Designing a minibinder against a Streptomyces acetyltransferase

The starting design is a 63-residue minibinder, an N-terminal loop followed by three helices, that sits against a RimJ/RimL family N-acetyltransferase from Streptomyces. All structures and outcomes here are computed rather than measured, so read every binding effect as a prediction.

Target sequence: MERPSEALEHRTVRLVRWRTGDAEWAFDLVTQALDHLRPYMPWADGYSAEQNLAFLRSCEQDWDAGTSFQYSVHHQGRPVGSCGLLRRPETETGVMEIGYWLHPDHTGKGLATDSARLLVTAAFALSDVGAVEIVHDEGNHASGAVPRRLNFTRIGTRRSLPPLPPADSGTEVIWSLTRQQAAG

Starting binder sequence: MPYYPMNLDYLTDRAVKGIRQAQEKNPGYSLDNILDVIDLHATYLPESEVEEFAKKVFEELKK

In the binder's loop, Tyr3, Tyr4, Pro5 and Met6 lie on a largely nonpolar surface that includes target Trp43, Phe55, Leu86 and Trp101. The first two helices meet the target stretch from Arg158 to Pro163. Binder Lys17 forms a salt bridge with target Asp45, and binder Asp36 with target Arg159. Each trial changes the binder and is judged against the working design, the best so far.

Q: In trial 1, how does p.Lys17Leu change binding?

A: Predicted binding stays about the same, so Lys17 remains. Leucine keeps the packing against target Pro163 but gives up the salt bridge to target Asp45, which suggests that this charge pair is dispensable.

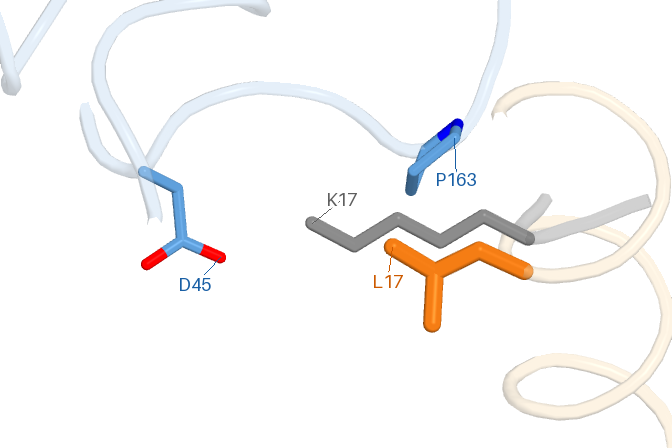
The p.Lys17Leu change beside target Asp45 and Pro163, with the old side chain gray, the new one orange and target residues blue. Throughout, dashed lines are the polar contacts of just the one model drawn; the text follows the consensus of the predictions, so the two can differ.

Q: In trial 2, does binding rise after p.Leu45Phe?

A: No, it is predicted to stay roughly flat, and Leu45 is retained. From the loop after helix 2, either side chain only grazes target Pro89, so the ring finds little to grip.

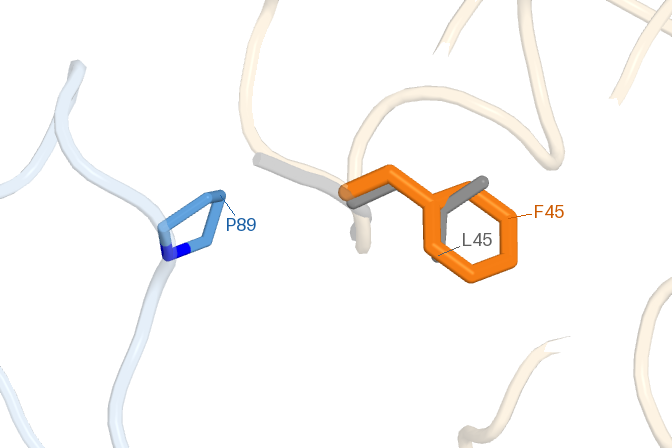
The p.Leu45Phe change near target Pro89.

Q: In trial 3, is p.Tyr3Val/p.Lys17Tyr likely to harm binding?

A: Yes, the predicted harm is large, and the pair is dropped. Beforehand, binder Tyr3 rests on target Trp101 and binder Lys17 meets target Asp45 and Pro163. Afterward, the binder cannot be placed reliably. Losing the ring at position 3 may matter, but neither change is tested alone.

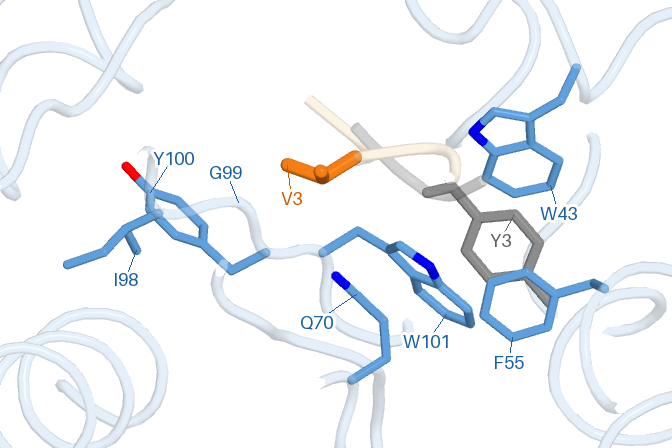
The p.Tyr3Val change, overlaid on the earlier pose, among target Trp43, Phe55 and Trp101.

Q: In trial 4, can p.Tyr44Glu be regarded as beneficial?

A: No, it is predicted to be inconsequential, and Tyr44 stays. This helix 2 tyrosine hydrogen-bonds to target Arg158 and lies against it and target Leu161. Glutamate instead forms a salt bridge with target Arg88, plausibly an even trade.

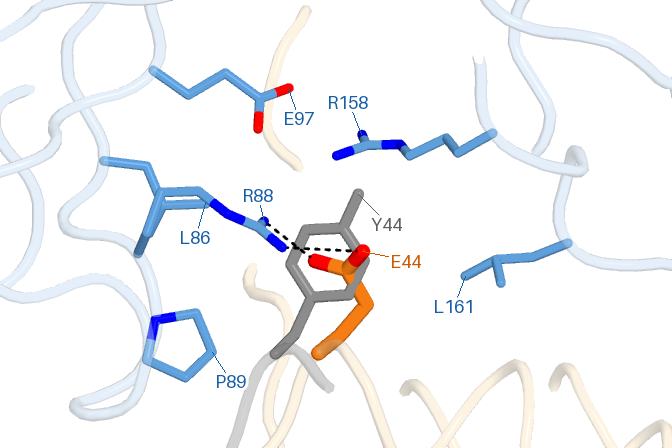
The p.Tyr44Glu change among target Arg88, Arg158 and Leu161.

Q: In trial 5, does p.Leu40Glu/p.Ser48Asn weaken binding?

A: Yes, modelled binding weakens, and neither change is kept. In helix 2, Leu40 covers target Arg159 and Leu161. Glutamate pairs with that arginine while binder Asp36 loses its own bridge to it, so the acids may compete. Position 48 in helix 3 makes no lasting target contact either way, though it could still contribute.

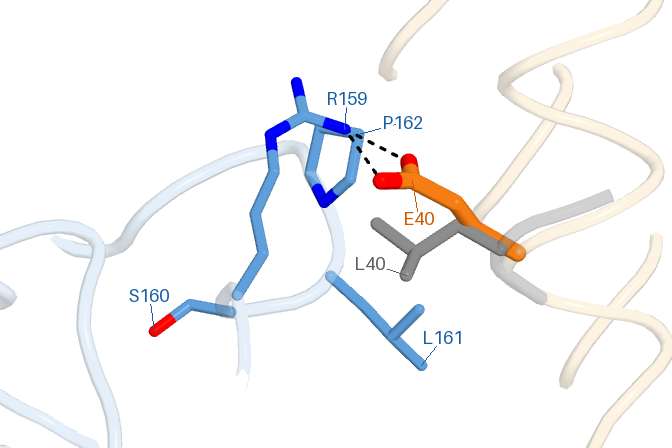
The p.Leu40Glu change beside target Arg159 and Leu161.

Q: In trial 6, how does p.His41Pro/p.Glu47Gln affect binding?

A: It sharply erodes predicted binding and is discarded. Binder His41 normally nestles against target Leu161 and Pro162 and hydrogen-bonds to the latter's backbone, while the backbone of binder Glu47 bonds to target Glu90. The variant has no dependable bound arrangement. Proline may disrupt helix 2, but the effects cannot be separated.

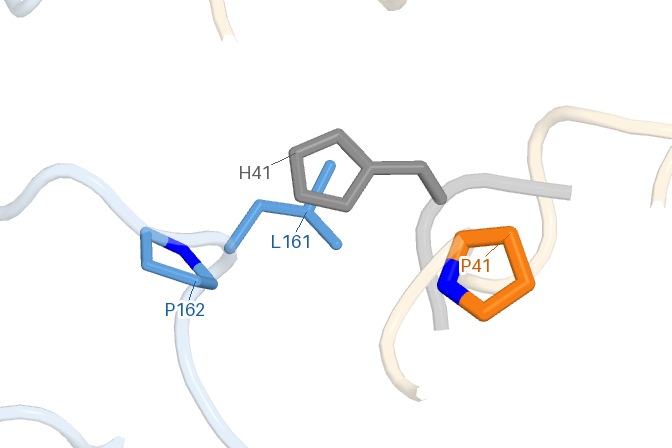
The p.His41Pro change beside target Leu161 and Pro162.

Q: In trial 7, does binding rise with p.Tyr10Phe?

A: No, computed binding is about level, so Tyr10 stays. In helix 1, tyrosine skims target Pro42 and Trp43, whereas phenylalanine settles on target Ala54 and Phe55. Binder Tyr4 meanwhile loses its hold on target Gln51 and Phe55, perhaps cancelling the gain.

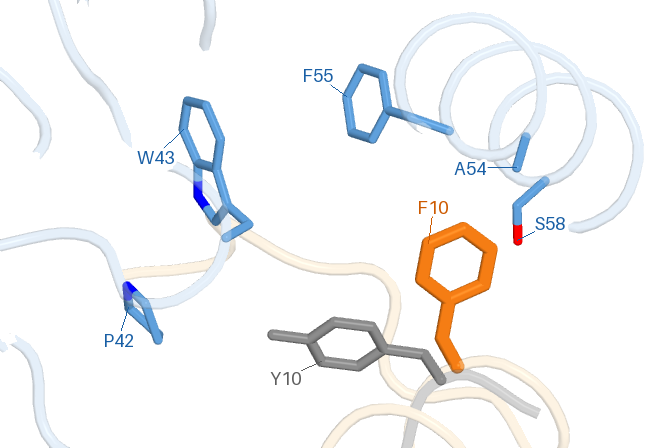
The p.Tyr10Phe change among target Pro42, Trp43, Ala54 and Phe55.

Q: In trial 8, is p.Met1Ser likely to be harmful?

A: No, it is predicted to improve binding, and Ser1 enters the working design. Methionine's packing on target Met41 gives way to a backbone-to-backbone hydrogen bond with target Val135. Binder Tyr44 also gains a hydrogen bond to target Glu97, although binder Val37 leaves target Pro162. A small side chain may let the terminus approach the target strand more comfortably.

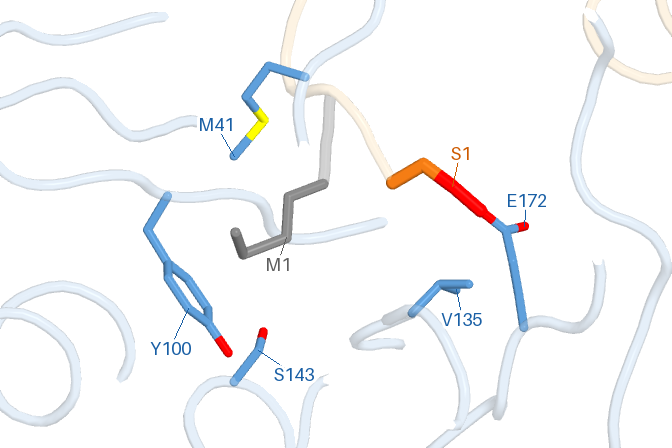
The p.Met1Ser change near target Met41 and Val135.

Q: In trial 9, can p.Leu11Ile be considered helpful?

A: No, it is detrimental to predicted binding, and Leu11 stays. Both isomers merely brush target Leu161, yet binder Tyr44 loses contact with target Leu86 and Glu97. Isoleucine branches close to the backbone and may alter how helix 1 packs within the binder.

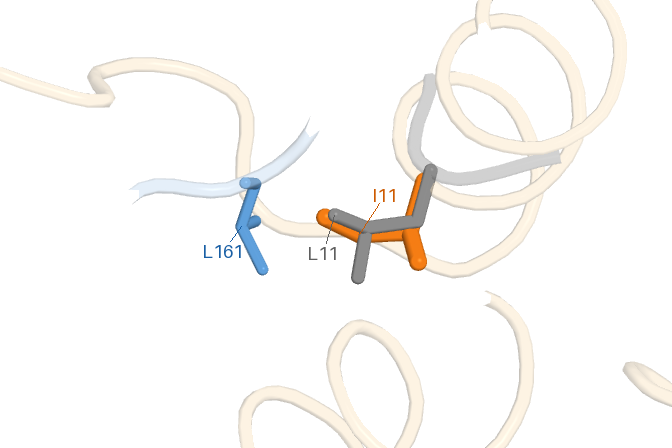
The p.Leu11Ile change near target Leu161.

Q: In trial 10, does p.Asp36Leu weaken binding?

A: Yes, predicted binding is far weaker, so Asp36 is retained. Leucine cannot form the salt bridge from helix 2 to target Arg159 and hardly reaches that residue. Binder Leu40 also slips off target Leu161, and binder Tyr44 loses its bond to target Glu97, suggesting that the bridge positions the whole helix.

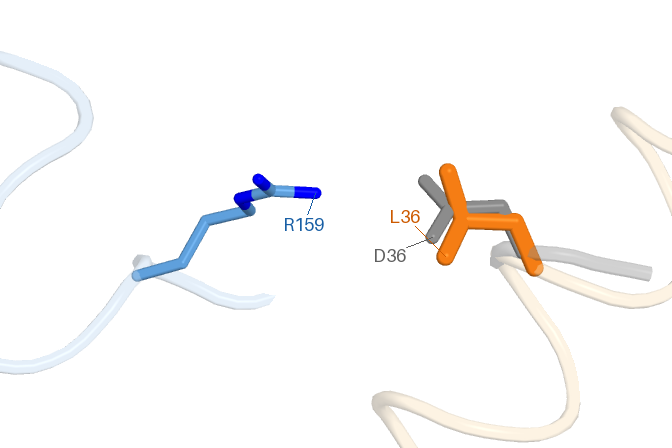
The p.Asp36Leu change beside target Arg159.

Q: In trial 11, what does p.Leu11Gln do to binding?

A: It severely erodes modelled binding and is set aside. Leucine has only glancing contact with target Leu161, but with glutamine no credible placement emerges. A polar group here probably unsettles the binder's hydrophobic core.

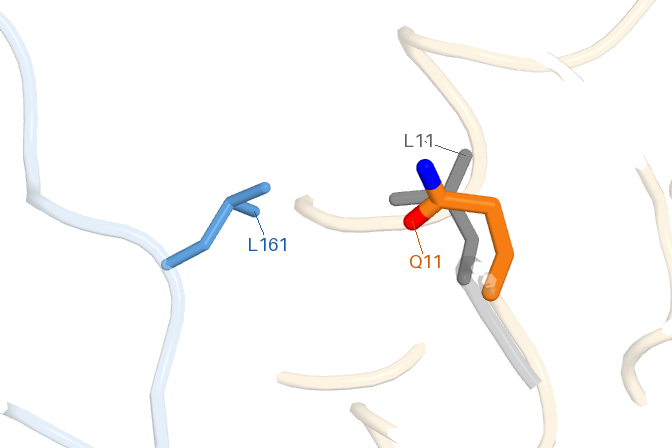
The p.Leu11Gln change near target Leu161.

Q: In trial 12, does binding rise after p.Asn7Tyr?

A: No, it is predicted to fall steeply, and Asn7 stays. This loop asparagine lightly touches target Ser58 and Asp62. Tyrosine packs against that serine, but hydrogen bonds from binder Tyr44 to target Glu97 and binder Glu47 to target Glu90 disappear. The bulky ring may shift the binder's seating.

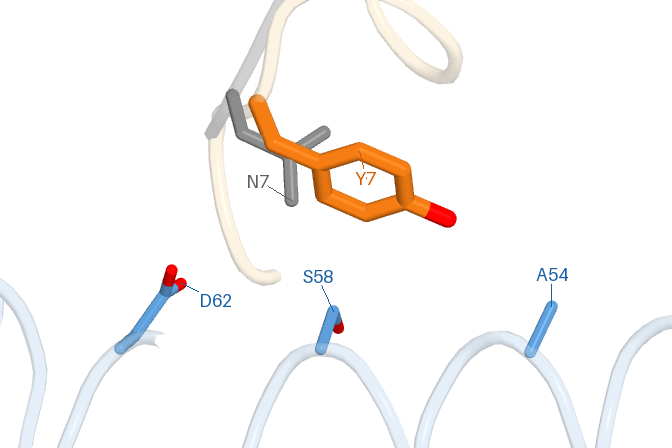
The p.Asn7Tyr change near target Ala54, Ser58 and Asp62.

Q: In trial 13, is p.Ser1Arg likely to harm binding?

A: Yes, it is expected to be harmful, so Ser1 remains. Arginine keeps the backbone bond to target Val135 and adds salt bridges to target Glu97 and Glu172. However, it lies near target Arg158, and binder Tyr44 loses contact with target Leu86 and Glu97. Charge repulsion and competition with Tyr44 may outweigh the new bridges.

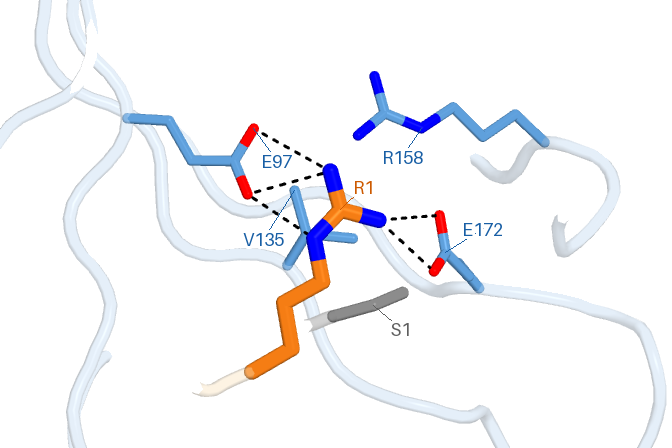
The p.Ser1Arg change among target Glu97, Val135, Arg158 and Glu172.

Q: In trial 14, can p.Arg14Leu/p.Glu47Leu be regarded as beneficial?

A: Yes, predicted binding improves, and both changes join the working design. In helix 1, Leu14 keeps contact with target Pro42 and trades arginine's packing and hydrogen bond at target Leu161 for packing on target Pro163. In helix 3, Leu47 preserves the backbone bond to target Glu90, removes a like charge beside it, and lies against target Glu90 and Thr91. Less repulsion and a better nonpolar fit are both plausible, but neither change can take sole credit.

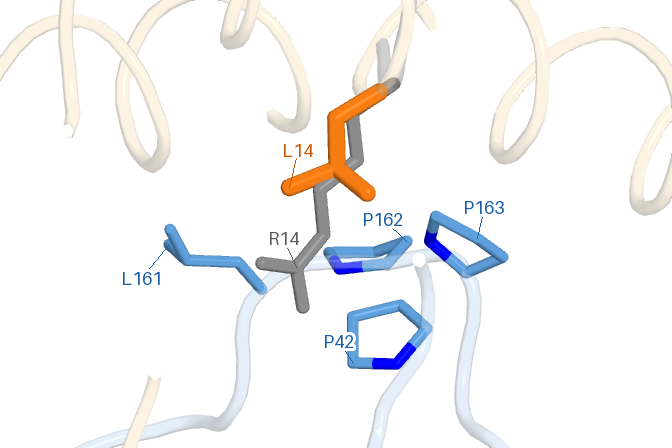
The p.Arg14Leu change among target Pro42, Leu161 and Pro163.

Q: In trial 15, does p.Tyr3Glu/p.Leu47Ile weaken binding?

A: No, computed binding looks largely unaffected, and the working design stands. Binder Tyr3 by now contacts target Trp43, Phe55, Ser82 and Trp101, while glutamate meets target Met41, Gly99 and Trp101. Isoleucine reproduces the contacts of Leu47. Binder Ser1 loses its backbone pairing with target Val135, but binder Pro2 gains packing on target Leu86 and Ile98, which may compensate.

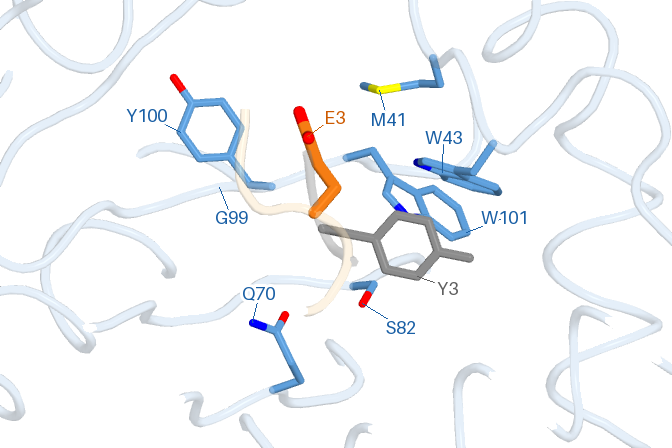
The p.Tyr3Glu change among target Met41, Trp43, Gly99 and Trp101.

Q: In trial 16, how does p.Pro5Leu/p.Leu11Phe change binding?

A: It greatly erodes predicted binding and is not kept. Binder Pro5 sits on target Phe55, Ser58 and Cys59, and leucine misses the cysteine. Phe11 packs on target Leu161, which Leu11 only grazes. Elsewhere, binder Tyr3 leaves target Trp43 and Phe55, and binder Asn7 loses a hydrogen bond to target Asp62. A looser loop, a crowded core or both could be responsible.

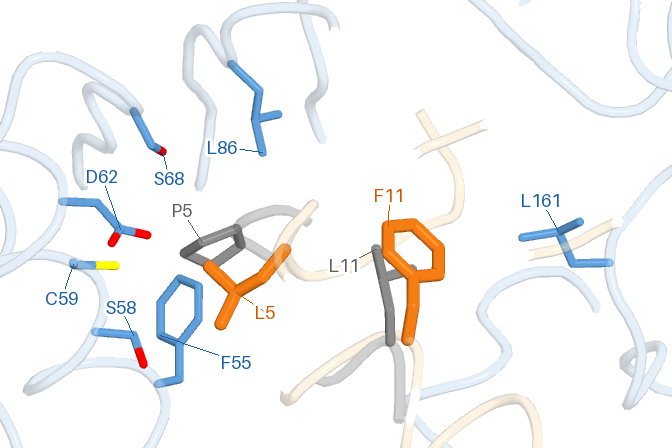
The p.Pro5Leu/p.Leu11Phe changes with target Phe55, Ser58, Cys59 and Leu161.

Q: In trial 17, does binding rise with p.Tyr10Arg/p.Leu14Met?

A: No, modelled binding falls, and the pair is dropped. Arg10 lies against target Trp43, which tyrosine only skims, while Met14 exchanges target Pro42 and Pro163 for target Leu161. Binder Asn7 again loses its bond to target Asp62. The lost contacts may matter more than the new ones, though either change could be the cause.

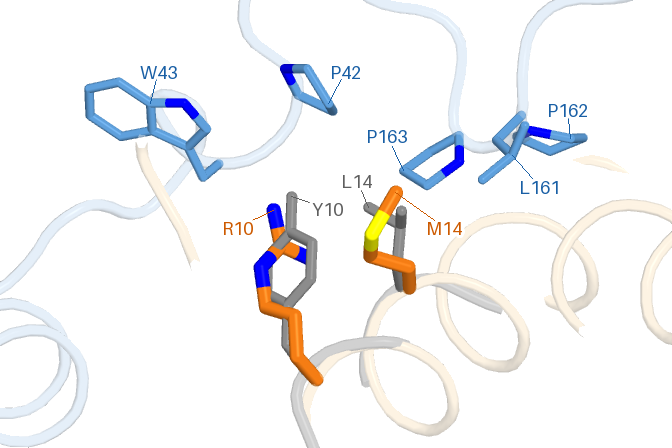
The p.Tyr10Arg/p.Leu14Met changes with target Pro42, Trp43, Leu161 and Pro163.

Q: In trial 18, is p.Leu14Tyr likely to be harmful?

A: Yes, predicted binding declines, so Leu14 stays. Tyrosine keeps leucine's contacts, adds target Leu161 and Pro162, and hydrogen-bonds to the backbone of target Pro163. Yet binder Ser1 loses its backbone pairing with target Val135, and binder Tyr44 its packing on target Leu86 and bond to target Glu97. The local gain appears to cost fit elsewhere.

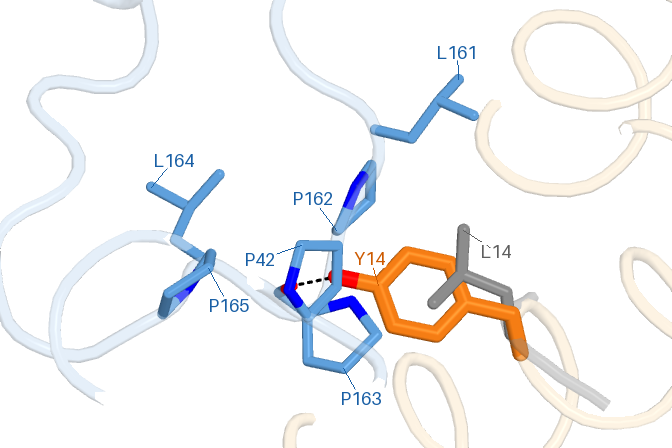
The p.Leu14Tyr change among target Pro42, Leu161, Pro162 and Pro163.

The best design overall comes from trial 14 and carries p.Met1Ser/p.Arg14Leu/p.Glu47Leu. It is predicted to bind far better than the start, and its interface is modelled with confidence.

Final binder sequence: SPYYPMNLDYLTDLAVKGIRQAQEKNPGYSLDNILDVIDLHATYLPLSEVEEFAKKVFEELKK

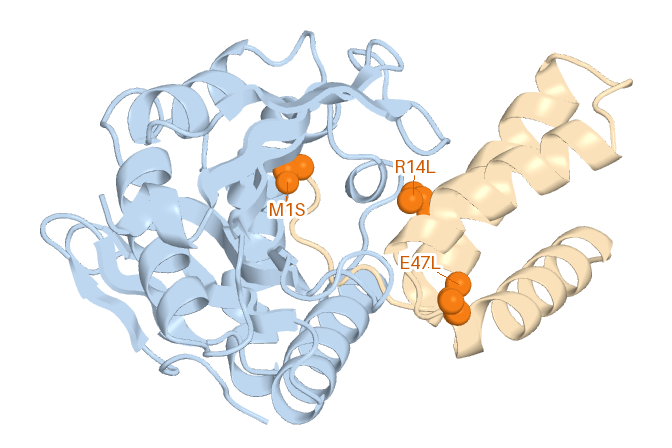
The whole final complex, with the target pale blue, the binder pale orange and side chains that differ from the start as orange spheres.

Against this target, the predictions favor a loop that begins with a small residue, Ser1, whose backbone pairs with target Val135. Binder Tyr3 through Met6 then cover the nonpolar surface around target Phe55, Leu86 and Trp101, and a compact, polar Asn7 bonds to target Asp62.

On helix 2, they favor an acid at position 36 facing target Arg159, with binder Val37, Leu40 and His41 packed along target Arg159 to Pro162. Binder Tyr44 links target Glu97 and Arg158. Several poorer variants lose the first of those bonds, although glutamate at position 44 is tolerated in the starting design. Leucines at positions 14 and 47 are favored as a pair, the first against target Pro42 and Pro163 and the second against target Glu90 and Thr91.

The predictions argue against removing the charge of binder Asp36, placing bulky side chains at positions 1 and 7 or tyrosine at 14, and replacing Leu11, which seems to support the fold. Proline within helix 2 and another acid beside target Arg159 are also suspect, though seen only in paired changes. Above all, they favor preserving the fit of the whole interface over adding contacts at a single position.